The target is the transcriptional regulator MraZ.

Target sequence: MFQGSHAITMDAKGRMAIPAKYRDTLADACEGRIVVTAHTQDRCLLVYPETEWAEILPKIEALPSFNKAALRAQRLLIGYATTLELDGNGRVLLPPTLRDYANFDKKLMLVGLGKKFELWSEEAWFASIADVDDGDELPQEMLTLSL

Starting minibinder: MSERQRAFLNMFMGNYFSEEEMEEVFEKFKKMSFEEQREVINKAREKGLISEVVAKAGLKVIDKLERTGSELALFTAVMFVLYIIAMARAQ

A model of the two together, with the target as the first chain:
């Protein structure tokens, strides 16, 4: 279960450390293998444990490819999908194509969303959450949660 | 701060702050004038804790908060401040 945000610095070669609190979980669940791919609606990346990706991939493949939105989703989700393995220091090397898709520089935000993460540039993350409509309220789902 | 407000902030910043710390920041932020709120953002930029783009985004949220009084804008602004504090602690 992944939650909260983590500020991460990517080095010049594209390496980033997975937060230490998740390394044992990833080692146990998927032997430290993750799948990173392009998000379909935002210029950010999706990060799945390999075992979770294996459950999602058939659903993506089953989308009706004659539909333009479905075809675009398949091209992004499957076409960019890259399996990476955490090294002995808990780091992965992000491919240049994924870094370019998300406009990564050095500062990133890793955002836990239950069974997956999103990975954003710091600037894109804060610009996204700053886009607040006038008079907006907390999401209705938050009003019904027992927290 | 309500339980819903606390839960929202904890979802995003709970890795860096206890609920008590977040409540203290939230209440202090609410007591600040909008000019004081902007000064927090601008000083963080001047110190290099956040980039120009992140600072601009934070100031946009404070402008929306001043214009509308939106609860979501308030929480979003507080998230910027909590992030700034977290970055300052990492120095």

All structures and outcomes here are computed predictions, and none has been confirmed by experiment.

Q: The binder's T68 rests against target D134, and its F80 against target F126, I129 and A130. How does T68→V with F80→L look for binding?

A: Poor: predicted binding falls far below that of the starting design, which remains the incumbent, or best so far. The variant cannot be placed reliably on the target. Leucine may be too small to cover the hydrophobic patch under F80, but either edit could be responsible.

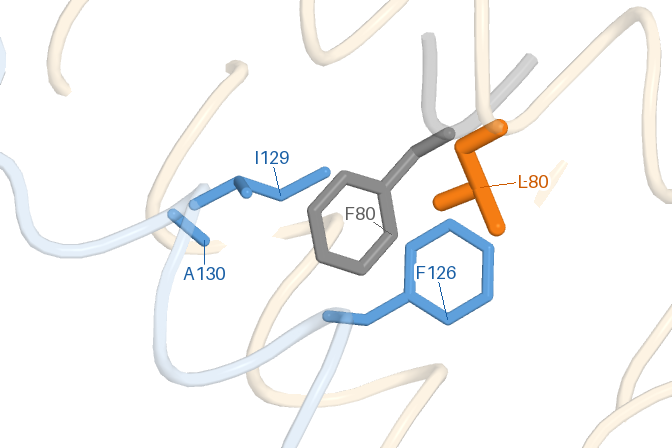
The binder's F80→L edit, with the old side chain in gray, the new one in orange and target F126, I129 and A130 in blue. Only one of the repeated predictions is pictured each time, with dashes for its possible hydrogen bonds; a bond that most other predictions lack is treated as absent in the text.

Q: The binder's F75, in helix 5, lies against target L138. Does F75→L compromise binding?

A: It doesn't; it strengthens predicted binding, and L75 joins the incumbent. Leucine meets the same target residue, so the contacts alone do not explain the gain. A smaller, branched side chain may simply fit better beside L138.

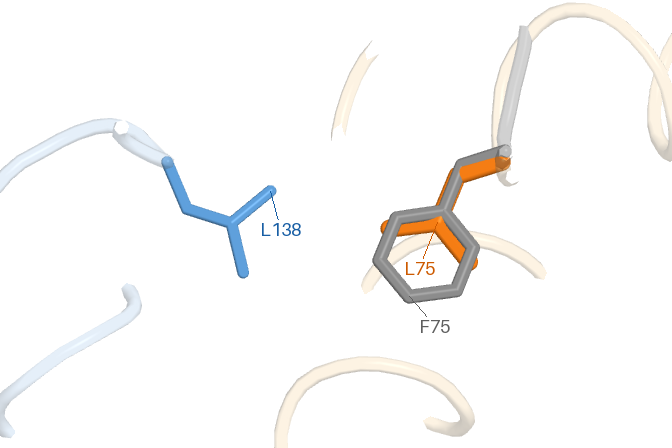
F75→L beside target L138.

Q: In helix 4, the binder's A57 only grazes target F126, A127 and A130. How does A57→N stack up against the incumbent?

A: Roughly level in predicted binding, so the edit is not kept. Asparagine sits more closely against target A127 and A130, and binder K64 gains a hydrogen bond to the A130 backbone. The cost of drawing a polar amide out of water may offset these contacts.

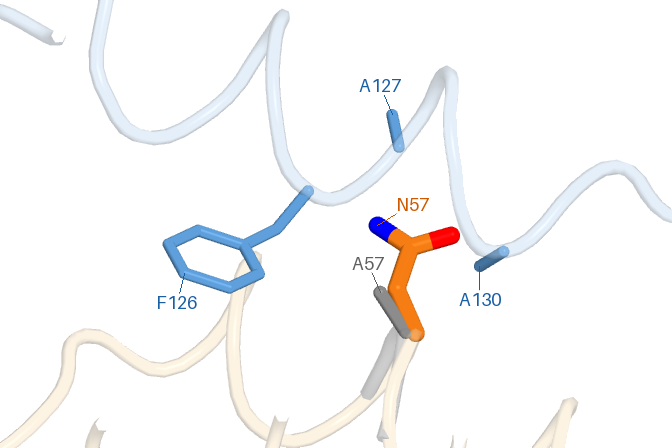
A57→N with target F126, A127 and A130.

Q: The binder's V54 nestles against target E122, E123 and F126, a helical turn from its lightly engaged A57. How does V54→I with A57→N alter the interaction?

A: The modelled interaction is enhanced, and both edits are carried forward. I54 keeps valine's partners, while N57 and K64 make the contacts seen in the previous variant. Since A57→N alone changes little, isoleucine probably supplies the gain by filling the space more fully, though the edits may cooperate.

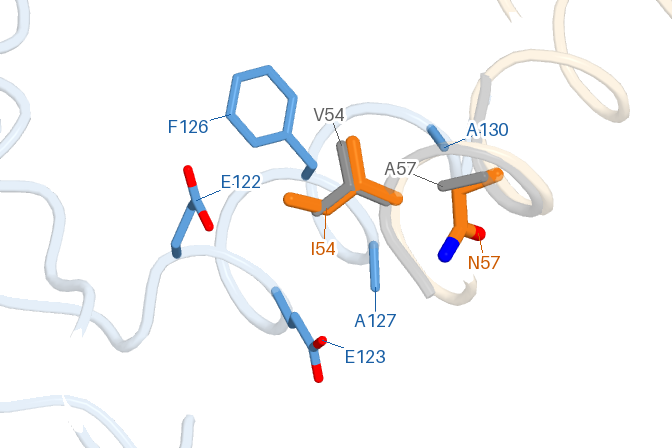
V54→I and A57→N with target E122, E123, F126, A127 and A130.

Q: The binder's M11 touches target M142 and shares a backbone hydrogen bond with target G4, while its L75 meets target L138. Could M11→E with L75→F cost the binder some grip?

A: Yes, the predicted grip loosens sharply, and both edits are dropped. E11 keeps the backbone bond but trades M142 for target Q3, and F75 finds no lasting contact. Elsewhere, binder R4, K64 and R67 lose their respective links to target L138, A130 and D134. Putting a charge beside a hydrophobic residue and undoing a favorable edit probably both contribute.

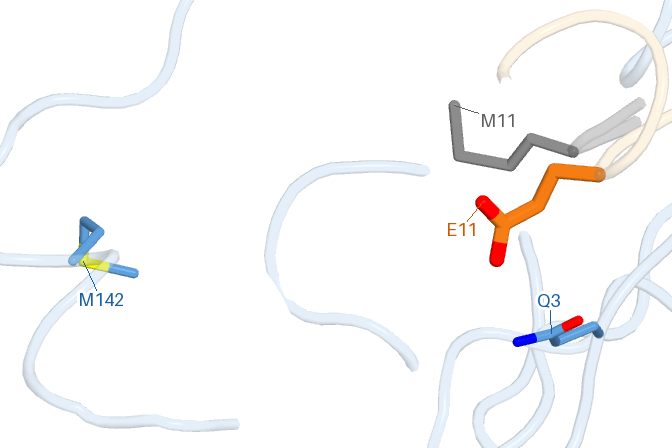
M11→E with target Q3 and M142.

Q: The binder's E71, in helix 5, leans on target L138. After E71→M, does binding go down?

A: Yes, predicted binding goes down, and E71 stays. Methionine leaves L138 and merely brushes target D136. Although more hydrophobic, it apparently does not settle where glutamate does.

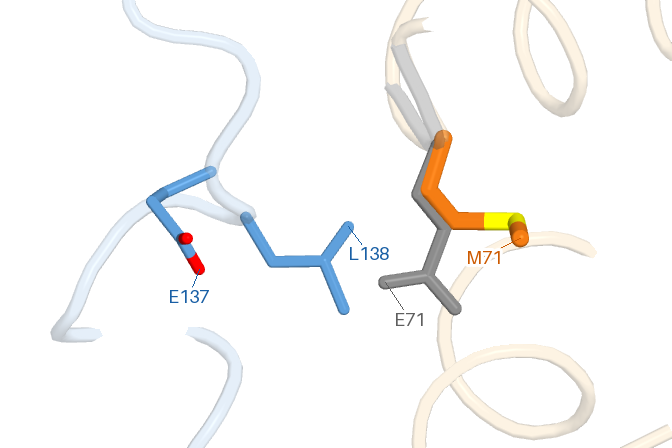
E71→M with target E137 and L138.

Q: The binder's N57 sits against target A127 and A130. How does N57→S look for binding?

A: Unremarkable, with predicted binding about the same, so the incumbent keeps N57. Serine only skims target F126, A127 and A130, much as alanine does. The similar showing of all three residues suggests that close contact here adds little.

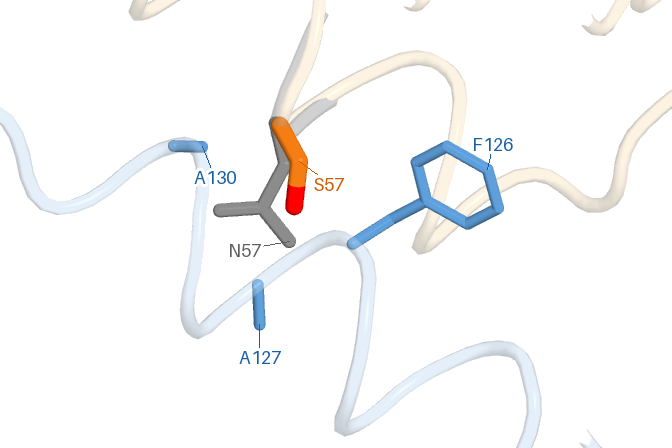
N57→S with target F126, A127 and A130.

Q: The binder's Y16 hydrogen-bonds to the backbone of target A7, and its R67 forms a salt bridge with target D134. Does Y16→H with R67→K compromise binding?

A: Yes, predicted binding is badly compromised, and the incumbent stands. H16 makes only glancing contact with target S5, H6 and A7, and K67 has no stable partner. Both replacements are shorter and may fail to reach the original partners, though their separate costs are unknown.

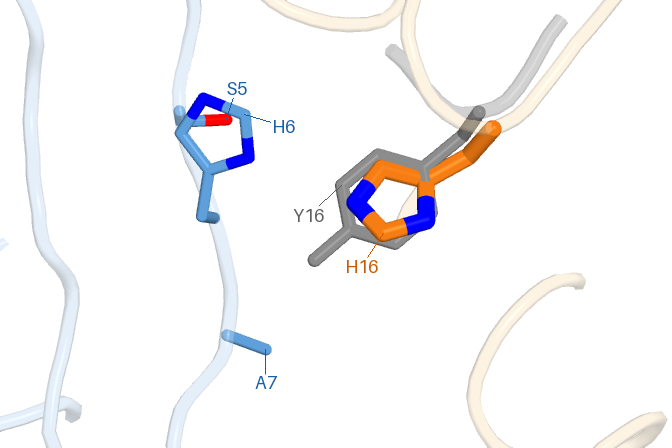
Y16→H with target S5, H6 and A7.

Q: The binder's E3 grazes target L147, while its F80 covers target F126, I129 and A130. How does E3→M with F80→L stack up against the incumbent?

A: Far behind it in predicted binding, so neither edit is kept. M3 has no consistent target contact, and L80 retains only F126. Both variants containing F80→L fare very poorly, which suggests that the broad aromatic ring matters, although neither isolates that edit.

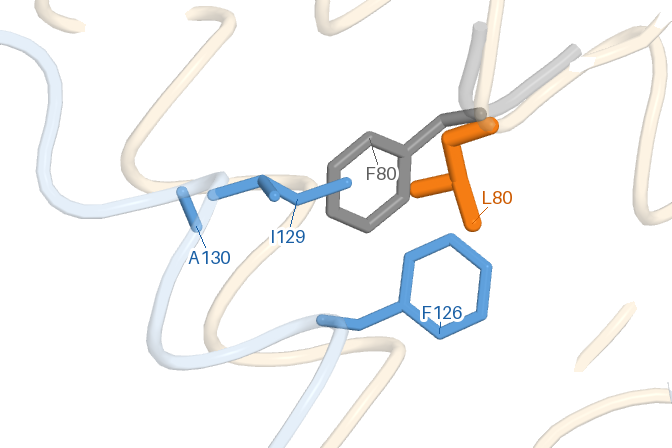
F80→L with target F126, I129 and A130.

Q: The binder's Y83, in helix 5, presses against target M109, E122 and F126 and hydrogen-bonds to E122. How does Y83→T alter the interaction?

A: The computed interaction is greatly diminished, and Y83 stays. No dependable bound arrangement emerges. Threonine also has a hydroxyl, but it probably lacks both the reach to meet E122 and the bulk to replace the ring.

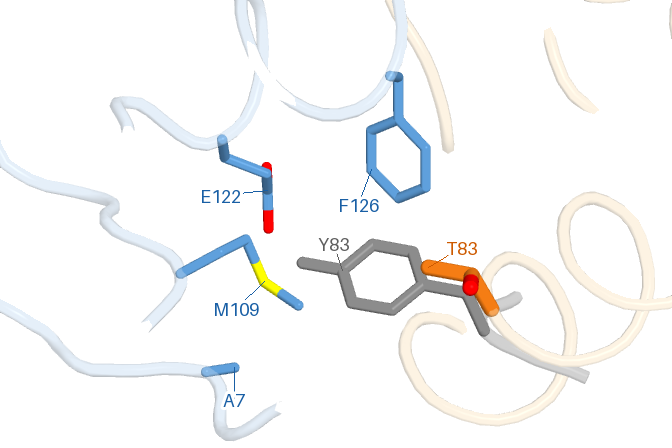
Y83→T with target A7, M109, E122 and F126.

Q: The binder's E71 still rests on target L138. Could E71→Q cost the binder some grip?

A: Yes, the predicted grip loosens greatly, and the edit is discarded. Glutamine holds no steady contact, and binder K64 loses its hydrogen bond to the backbone of target A130. With both uncharged replacements faring worse, the negative charge may help position this part of the binder, though the contacts do not explain so large a loss.

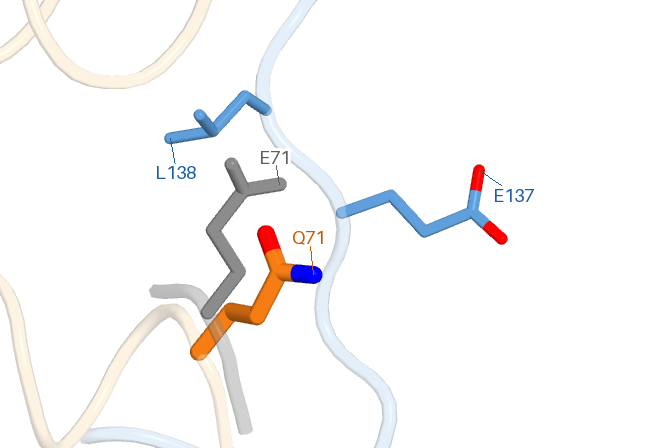
E71→Q with target E137 and L138.

Q: In helix 1, the binder's N15 touches target H6 and hydrogen-bonds to target K21 and the backbone of Q3 and S5. Its N57 meets target A127 and A130. After N15→L with N57→I, does binding go down?

A: Yes, predicted binding drops steeply, leaving the incumbent unchanged. The complex is too uncertain for new contacts to be read. Leucine's side chain cannot make asparagine's hydrogen bonds, a plausible cause, but branched isoleucine may also crowd position 57.

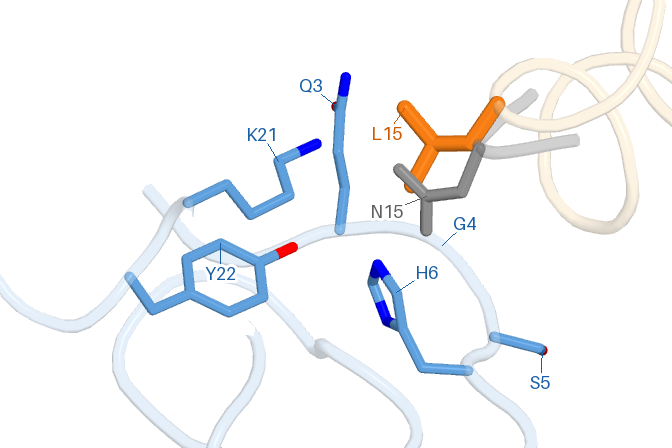
N15→L with target Q3, G4, S5, H6, K21 and Y22.

Q: The binder's I54 fits against target E122, E123 and F126. How does I54→H look for binding?

A: Poor: predicted binding deteriorates severely, and I54 is retained. The variant has no trustworthy placement on the target. Despite the two glutamates, this site probably offers a nonpolar surface, formed by their carbon chains and the F126 ring, that suits valine or isoleucine better than polar histidine.

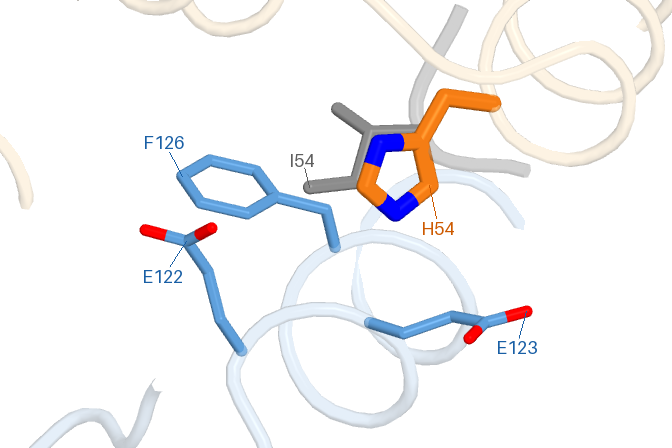
I54→H with target E122, E123 and F126.

Q: The binder's V53 touches target E123, and its neighbor I54 meets target E122, E123 and F126. Does V53→R with I54→E compromise binding?

A: Yes, predicted binding suffers heavily, and neither edit is adopted. Arginine could in principle pair with E123, but there is no reliable complex to show it. Glutamate at 54 would put a negative charge beside two others and remove hydrophobic packing, a likely cause that this pair of edits cannot establish.

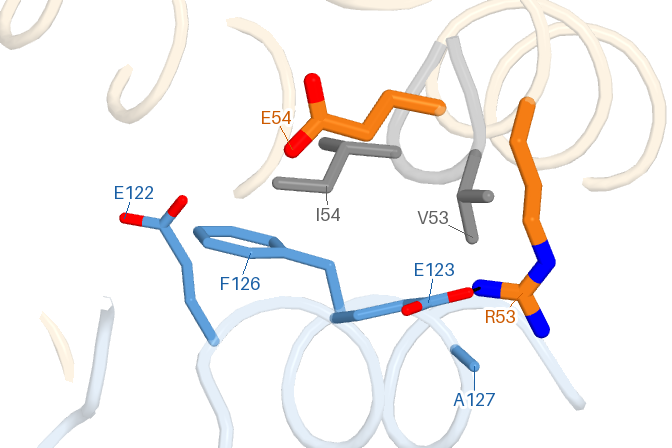
V53→R and I54→E with target E122, E123, F126 and A127.

Q: In helix 5, the binder's L74 has no regular target contact, and its M79 just brushes target I129. How does L74→M with M79→V stack up against the incumbent?

A: Ahead of it in predicted binding, so this variant becomes the incumbent. M74 remains unengaged, and V79 lightly touches target F126 and I129. Binder F12 gains contact with I129 as binder T76 loses it, and the backbone-to-backbone bonds from binder M11 and F12 to target G4 and S5 disappear. The helices may settle slightly differently, but the contacts offer no clear explanation, and neither edit can be credited alone.

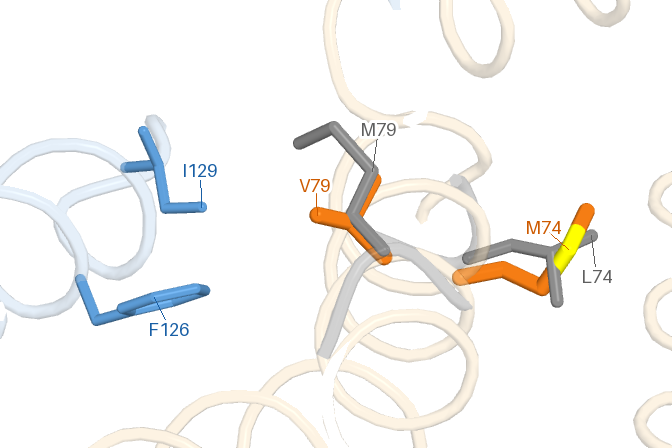
L74→M and M79→V with target F126 and I129.

Q: The binder's N15 now hydrogen-bonds to target H6 and K21 as well as the backbone of Q3 and S5. How does N15→L alone alter the interaction?

A: The modelled interaction is diminished, so N15 stays. Leucine lies against target G4, S5, H6 and K21 but makes none of those hydrogen bonds. Packing by a similarly sized side chain apparently cannot replace the polar network.

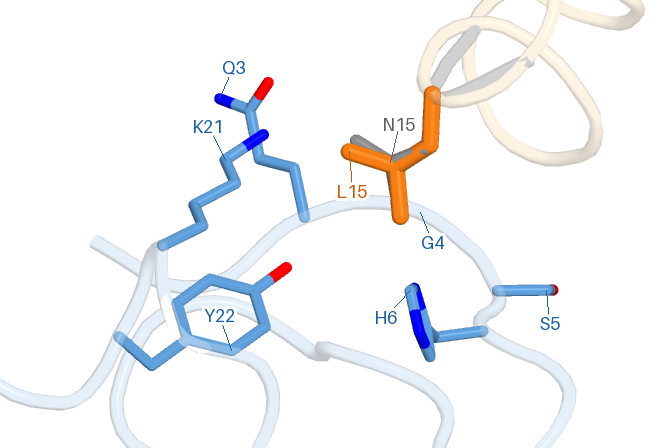
N15→L with target Q3, G4, S5, H6, K21 and Y22.

Q: The binder's M11 now only skims target G4, S5 and M142, while its N15 bonds to target Q3, S5, H6 and K21. Could M11→S with N15→L cost the binder some grip?

A: Yes, the predicted grip loosens, and both edits are set aside. S11 faintly touches G4 and M142, and L15 again packs without hydrogen bonding. Because N15→L alone gives a comparable setback, it probably accounts for most of this one.

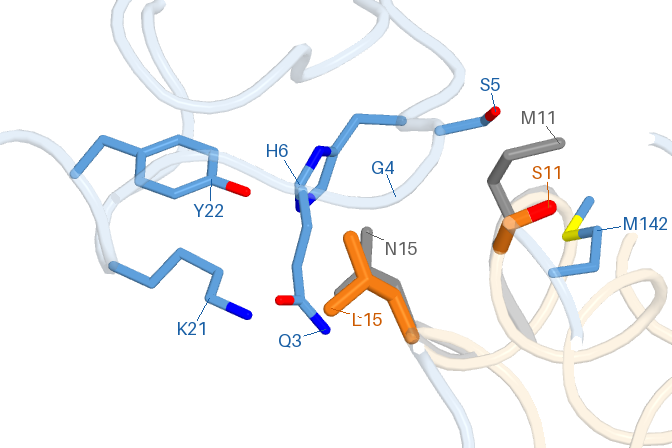
M11→S and N15→L with target Q3, G4, S5, H6, K21, Y22 and M142.

Q: Which design ranks best overall?

A: The one carrying V54→I, A57→N, L74→M, F75→L and M79→V. It is predicted to bind far better than the start, and its interface is modelled with confidence.

Its sequence: MSERQRAFLNMFMGNYFSEEEMEEVFEKFKKMSFEEQREVINKAREKGLISEVIAKNGLKVIDKLERTGSELAMLTAVVFVLYIIAMARAQ

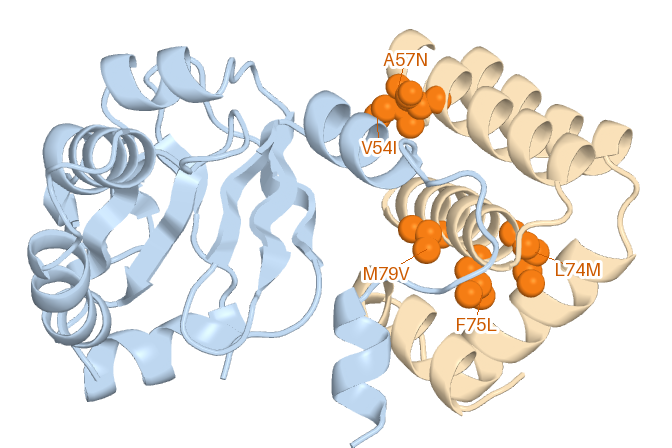
The whole final complex, with the target in pale blue, the binder in pale orange and the side chains that differ from the start as orange spheres.

Q: What does MraZ want from a binder?

A: The predictions favor close hydrophobic packing around target F126. On the binder, that means isoleucine at 54, tyrosine at 83 with its hydroxyl reaching target E122, and probably phenylalanine at 80 to span target I129 and A130. Beside target L138, they favor leucine over phenylalanine at binder position 75, and glutamate over methionine or glutamine at 71.

They also favor polar side chains with suitable reach: binder N15 for the target's N-terminal segment and K21, and, on joint evidence only, binder Y16 for the target's A7 backbone and R67 for its D134. Binder M74 and V79 help as a pair despite little direct contact, while position 57 accepts alanine, asparagine or serine.

The predictions argue against polar or charged residues at 54, smaller replacements for the rings at 83 and probably 80, and trading the hydrogen bonds at 15 for hydrophobic contact. Even an edit as conservative as E71→Q can carry a large predicted cost.